Minibinder substitutions against a bacterial DUF2251 domain-containing protein

The target was a bacterial DUF2251 domain-containing protein.

Target sequence: MPIYLAAESELTVGQALVLEAPAEEGSFVVVFEDDGNTGYFYALDTAAEDNPIHDALHIYNAADVTDGHKPSMVKIGWAVDHRKAVLLINDFPHAVFDFDAKQGYCRSGFPPQIGKGWSEGGHQWDDAALDLFA

Starting binder sequence: LFEFLSPTMSQLLEIIESYLLKKARESGESEDSLKKILEIVYNAAVFLIEVRQAFRNGQRSNSQ

Here is the predicted structure of the unmutated complex.
């Protein structure tokens, strides 16, 4: 499925950043956050009745990143159906949200299940997630 | 409560609130819609706190 670039920013690991990327159509939003210590990726639905945040993925611990002082490029892409999102850092896929399957994937597999109805088997990375964008 | 959160967590909650306020303005703002927005933002804040706790509890010192 074709993909479009929805947001990009320069990233220095461990420096505060919030990068939001709403889908061009529908109510889905994804957000990358570096809070100074940890990189996170969130799946949001702005039409939700009680809590728009459906899922959260661990991307990195800033202390564990080699060469983190050098700028990186973070990009967020959406599939053209507006139901699949991917996080790229220096063009390498770090995370995927599939809003149809209600499943998140990240390289660390953290955290274990935290939400109801999303990612019930956890967040383990699966290269098959990239086939969503093929 | 969320005024004691990290700056980036507060920024995320403000983004969420902005989406909800935009929706309310398109539907006509009321006291009930603003109260509902506050409740939803509060629920998001509680979820973010729980996420951070789950990350800490699930994150043992495995990075050797």
């Amino acid at each position: 499925m074709p993909i479009y670039l929805a947001a990009e920013s320069e990233l220095t690991v461990g420096q505060a950043l919030v990068l939001e990327a709403p889908a061009e159509e529908g109510s889905f939003v994804v957000v990358f956050e570096d809070d100074g210590n940890t990189g996170y990726f969130y799946a949001l639905d702005t039409a939700a009745e009680d809590n728009p945040i459906h899922d959260a993925l661990h991307i990195y611990n800033a202390a564990d990143v080699t060469d983190g002082h050098k700028p990186s490029m973070v990009k967020i892409g959406w599939a053209v159906d507006h139901r699949k999102a991917v996080l790229l850092i220096n063009d390498f896929p770090h995370a995927v949200f599939d809003f149809d399957a209600k499943q998140g994937y990240c390289r660390s597999g953290f955290p274990p299940q935290i939400g109801k109805g999303w990612s019930e088997g956890g967040h383990q990375w699966d290269d098959a997630a990239l086939d969503l964008f093929a | 409560l969320f005024e004691f959160l990290s700056p980036t967590m507060s920024q995320l909650l403000e983004i969420i609130e902005s989406y909800l306020l935009k929706k309310a303005r398109e539907s006509g703002e009321s006291e009930d819609s603003l109260k509902k927005i506050l409740e939803i933002v509060y629920n998001a804040a509680v979820f973010l706190i729980e996420v951070r706790q789950a990350f800490r509890n699930g994150q043992r010192s495995n990075s050797q």

All structures and binding effects described here were predicted by computation, and none was measured.

The first mutant of the starting design, the initial reference, was Leu20His + Gly58Ala. Binder Leu20 in helix 1 had grazed target Thr46, and Gly58 in helix 2 had grazed target Phe110. Predicted binding was about the same, and the reference stayed. His20 hydrogen-bonded to the target's Thr46 backbone and met Pro52, but binder Ile40 lost some packing, possibly offsetting this.

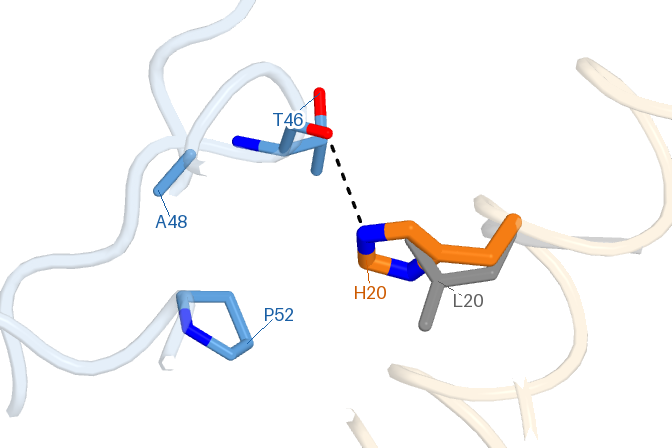
Leu20His near target Thr46, Ala48 and Pro52, with the old side chain gray, the new one orange and target residues blue. Here and below, any dashes link polar atoms that lie close in one sampled model; the text counts only contacts that most of the models share.

In Ile15Asn + Phe47Val, the helix 1 isoleucine had rested on target Glu20, and the helix 2 phenylalanine on target Ile53 and Ile114. The mutant was predicted to bind more weakly. Asn15 added a hydrogen bond to Glu20, while Val47 no longer reached Ile114. Less nonpolar surface at either position could have been responsible.

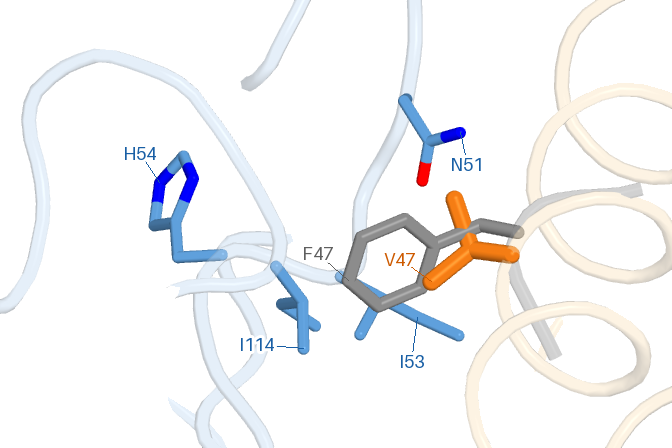
Phe47Val near target Ile53 and Ile114.

Ile16Tyr replaced a helix 1 residue nestled against target Leu44, Pro52 and Ile53. This mutant was predicted to bind far more weakly. It could not be placed reliably on the target, perhaps because the ring was too large for that hydrophobic patch.

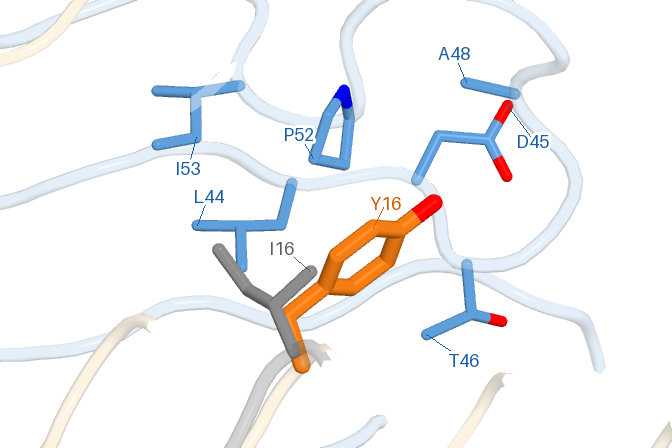
Ile16Tyr near target Leu44, Pro52 and Ile53.

Gln59Glu changed a helix 2 residue that hydrogen-bonded to target Asn61. Predicted binding hardly moved. Glu59 only brushed Asn61, suggesting that the bond had contributed little.

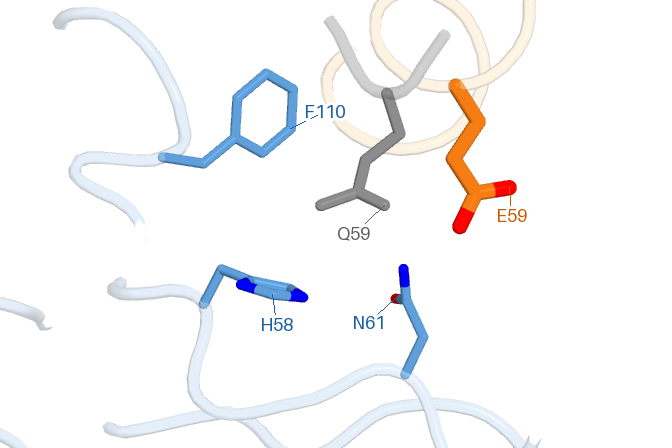
Gln59Glu near target His58, Asn61 and Phe110.

Phe55Met replaced a helix 2 ring lying against target Tyr40, Leu57, His58 and Pro111. The mutant was predicted to bind more tightly and became the reference. Methionine touched the same residues, so the contacts did not explain the gain, though its flexible chain may have fitted more easily.

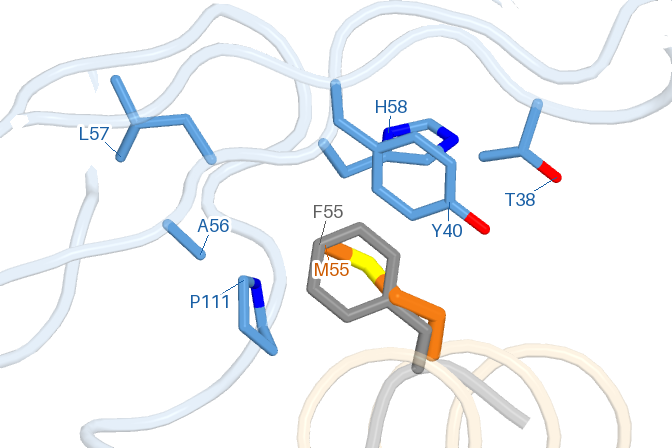
Phe55Met near target Tyr40, Leu57, His58 and Pro111.

Tyr19His altered a helix 1 residue that hydrogen-bonded to target Glu20 and covered Pro22, Val29 and Thr46. The computed binding was similar to the reference's. Histidine kept the bond and the Thr46 contact, so the remaining packing seemed dispensable.

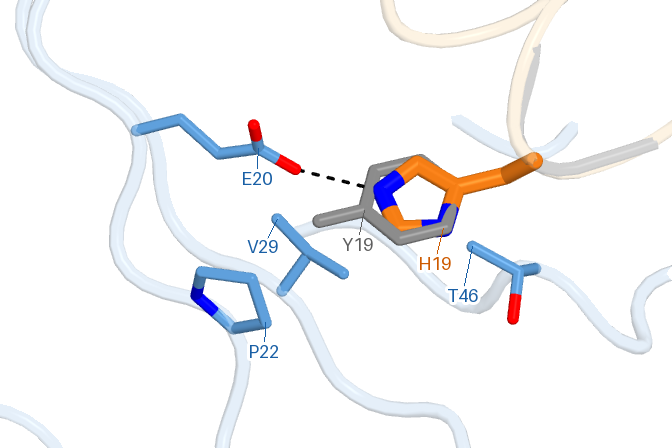
Tyr19His near target Glu20, Pro22, Val29 and Thr46.

Ile16Arg exchanged the isoleucine that sat against target Leu44, Pro52 and Ile53. Far weaker binding was predicted, and no dependable bound structure emerged. A long, charged side chain probably suited this nonpolar patch as poorly as tyrosine had.

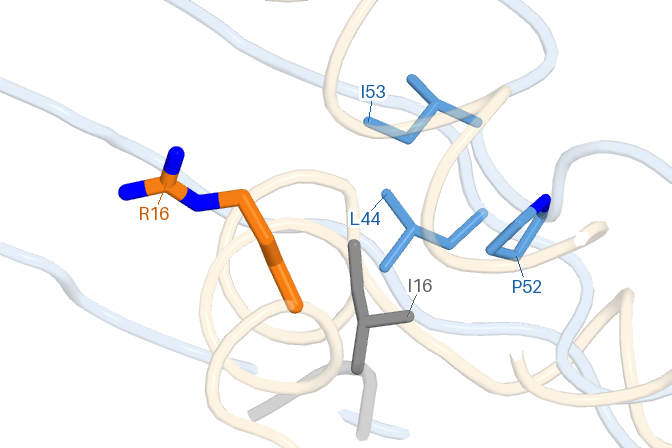
Ile16Arg, laid onto the earlier design's pose, near target Leu44, Pro52 and Ile53.

Ile15Lys changed the binder residue resting on target Glu20. The mutant was predicted to bind more weakly, although lysine formed a salt bridge with Glu20 and reached target Val18. The contacts did not account for the loss, but an exposed salt bridge may barely repay the cost of shedding water.

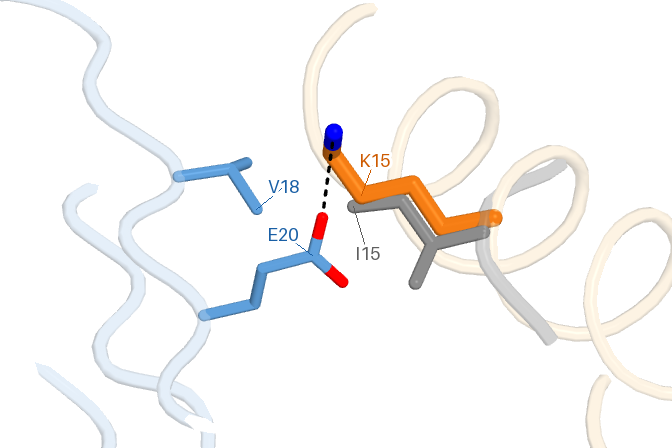
Ile15Lys near target Val18 and Glu20.

Leu12Phe + Lys23Thr lay in helix 1, where the leucine had contacted target Val31 and Tyr42 and the lysine had skimmed target Thr46 and Ala47. Predicted binding was essentially unchanged. Phe12 also reached target Leu44 and Ile53, while Thr23 made no lasting contact. The site apparently had room for a ring.

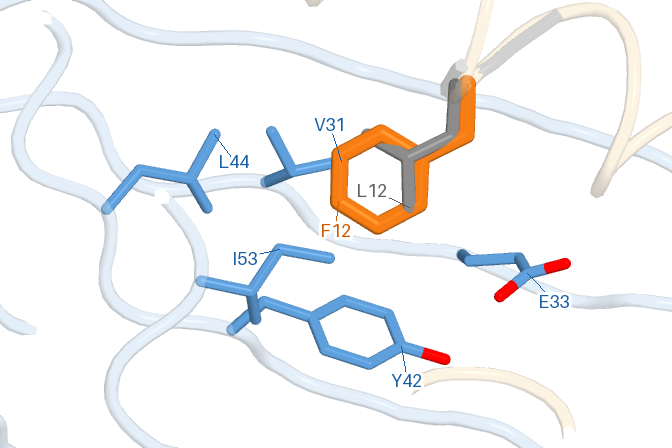
Leu12Phe near target Val31, Tyr42, Leu44 and Ile53.

Val51Glu replaced a helix 2 residue set against target Tyr40, Ala56 and Ile114. The prediction was for weaker binding. Glutamate kept only the Ala56 contact, likely because a charge was poorly accommodated among these largely nonpolar groups.

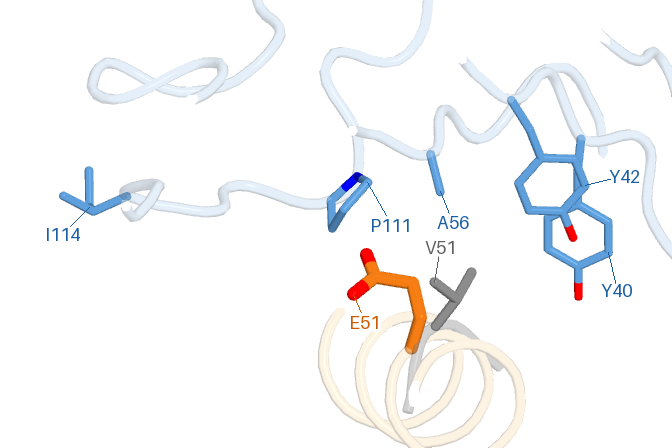
Val51Glu near target Tyr40, Ala56 and Ile114.

In Ile40Gln, the helix 2 isoleucine had leaned on a target loop at Glu49, Asp50 and Pro52. Predicted to bind more tightly, this mutant became the reference, with Met55 retained. Glutamine hydrogen-bonded to the backbone of target Ala48 and Glu49, and binder Asn43 gained contact with target Asn51. An amide probably matched the loop's exposed backbone better than a hydrocarbon did.

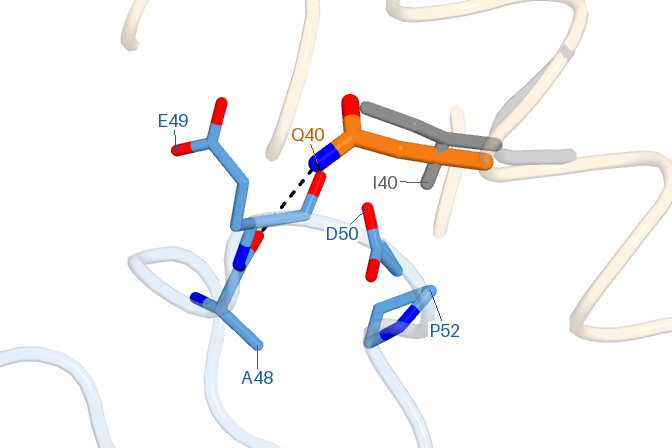
Ile40Gln near target Ala48, Glu49, Asp50 and Pro52.

Lys36Asn + Val51Leu changed two helix 2 residues, a lysine salt-bridged to target Glu49 and the valine against target Tyr40, Ala56 and Ile114. The pair made little difference to predicted binding. Asn36 had no stable contact, while Leu51 added target Tyr42 and Pro111. The effects may have cancelled, or both may have been small.

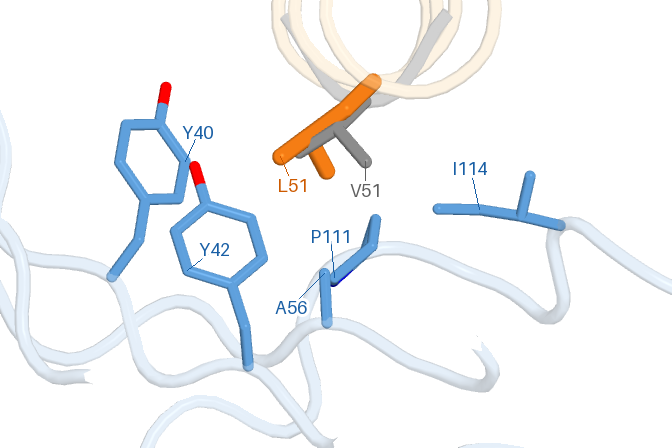
Val51Leu near target Tyr40, Tyr42, Ala56, Pro111 and Ile114.

Phe47Tyr added a hydroxyl to a ring that by then touched target Ile53, Asp55, Ala56 and Ile114. The mutant was predicted to bind about as tightly as the reference. Tyrosine kept those contacts and hydrogen-bonded to the Ala56 backbone, perhaps merely replacing a bond to water.

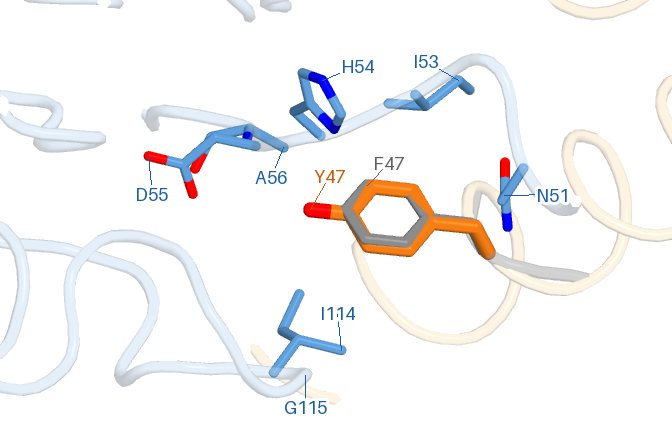
Phe47Tyr near target Ile53, Asp55, Ala56 and Ile114.

Phe47Pro + Arg52Glu replaced that same ring and a helix 2 arginine, which had formed salt bridges with target Glu33 and Asp35 and contacted Tyr40 and Tyr42. This mutant was predicted to bind far more weakly. Pro47 only grazed target Asn51, and Glu52 put a negative charge beside Asp35. Lost packing, helix distortion by proline and charge repulsion were all plausible causes, but could not be separated.

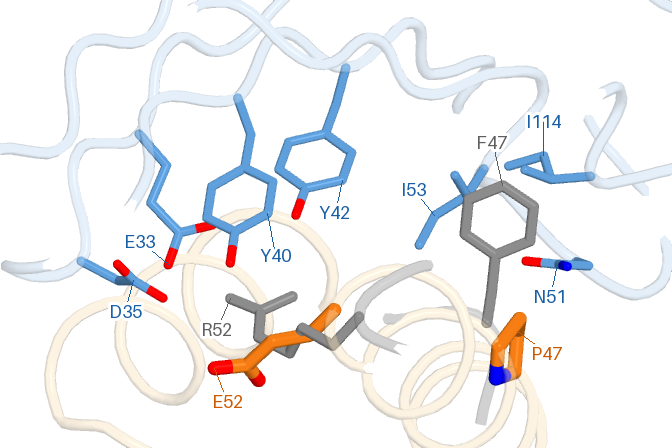
Phe47Pro + Arg52Glu near target Glu33, Asp35, Asn51 and Ile53.

In Leu12Ile + Lys23Arg, the leucine had touched target Val31 and Tyr42, and the lysine had hydrogen-bonded to the target's Thr46 backbone. Tighter binding was predicted, and both substitutions entered the reference. Ile12 added target Val18 and Glu33, while Arg23 lay against target Ala47 instead of bonding to Thr46. Isoleucine's branching may have suited the target's strands, though neither substitution was tested alone.

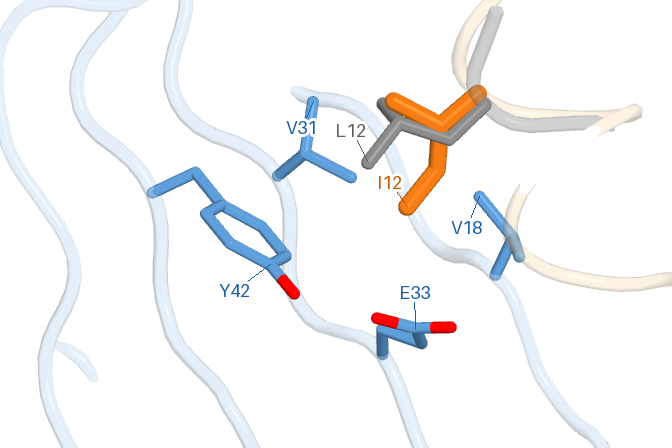
Leu12Ile near target Val18, Val31, Glu33 and Tyr42.

Ser18Arg + Ser63Asp changed a serine in each helix, neither in regular contact with the target. Predicted binding stayed about level. Asp63 remained free, and Arg18 formed a salt bridge with target Glu20, again suggesting little reward for pairing charges there.

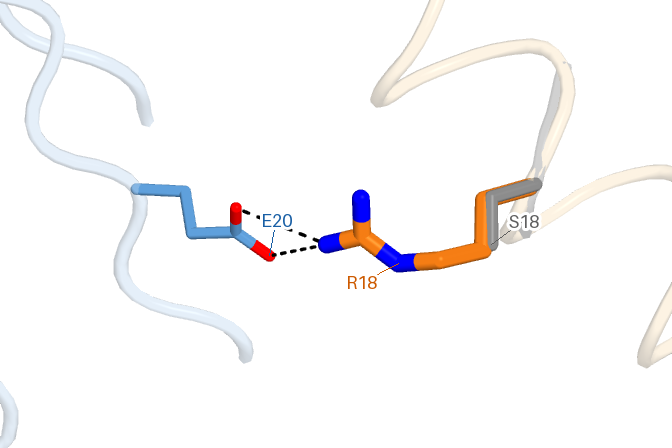
Ser18Arg near target Glu20.

Arg56Glu reversed the charge of a helix 2 residue with no persistent target contact. No appreciable change in binding was predicted. Glutamate found no partner either, consistent with a position outside the interface.

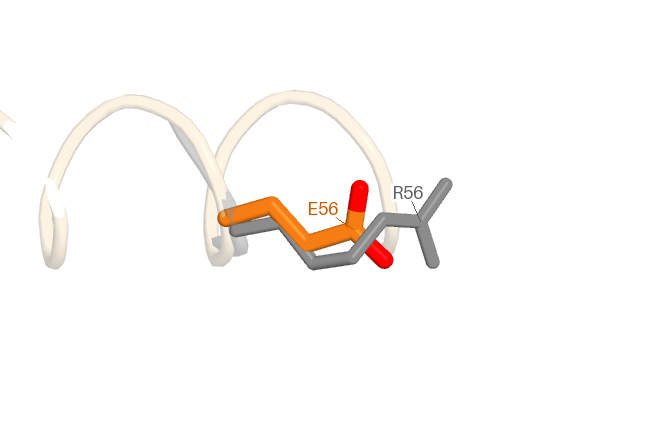
Arg56Glu, with no target residue close enough to be drawn.

Phe47Tyr was tried again on the updated reference, where the ring met target Ile53, His54, Asp55, Ala56 and Ile114. Predicted binding was once more about equal. Tyrosine bonded to the Ala56 backbone but lost His54, and the hydroxyl seemed to offer no net benefit.

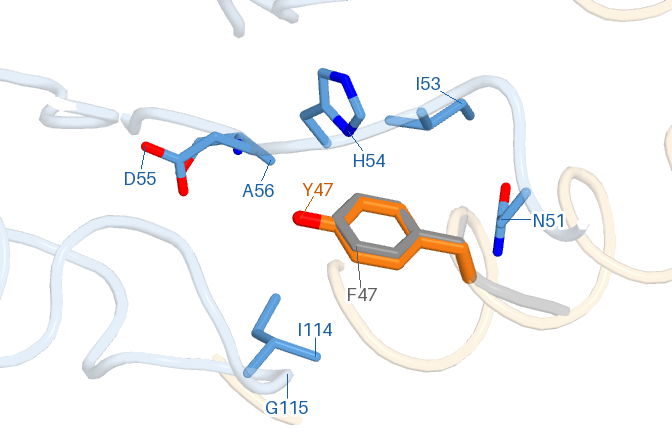
Phe47Tyr near target Ile53, His54, Ala56 and Ile114.

The best design carried Leu12Ile + Lys23Arg + Ile40Gln + Phe55Met. It was predicted to bind far more tightly than the starting design, with a confidently modelled interface.

Final binder sequence: LFEFLSPTMSQILEIIESYLLKRARESGESEDSLKKILEQVYNAAVFLIEVRQAMRNGQRSNSQ

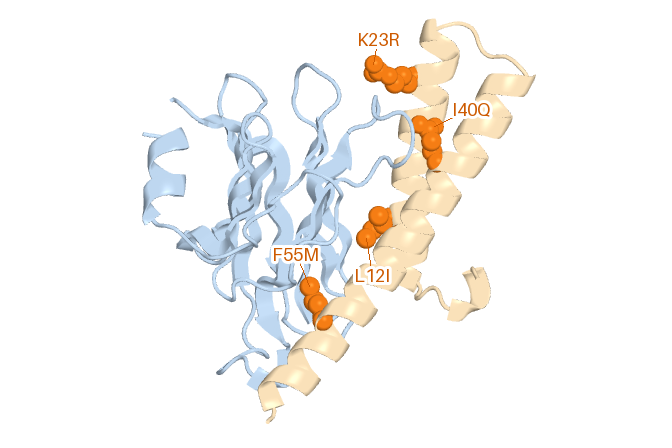
The final complex, with the target pale blue, the binder pale orange and side chains that differ from the start as orange spheres.

Overall, the predictions favored a hydrophobic core shared between the binder's two helices. In helix 1, this meant compact Ile16 against target Leu44, Pro52 and Ile53, isoleucine at 15, and a nonpolar residue at 12, where isoleucine did best in combination with Arg23. In helix 2, it meant an aromatic ring at 47 against target Ile53 and Ile114, valine or leucine at 51, and methionine at 55. Around this core, the predictions favored Gln40 bonding to the target's loop backbone, and probably Arg52 facing target Glu33 and Asp35. Binder positions 18, 56, 59 and 63 tolerated the changes tried. The predictions argued against bulky or charged residues at 16, lysine at 15, glutamate at 51, and the pairs Ile15Asn + Phe47Val and Phe47Pro + Arg52Glu.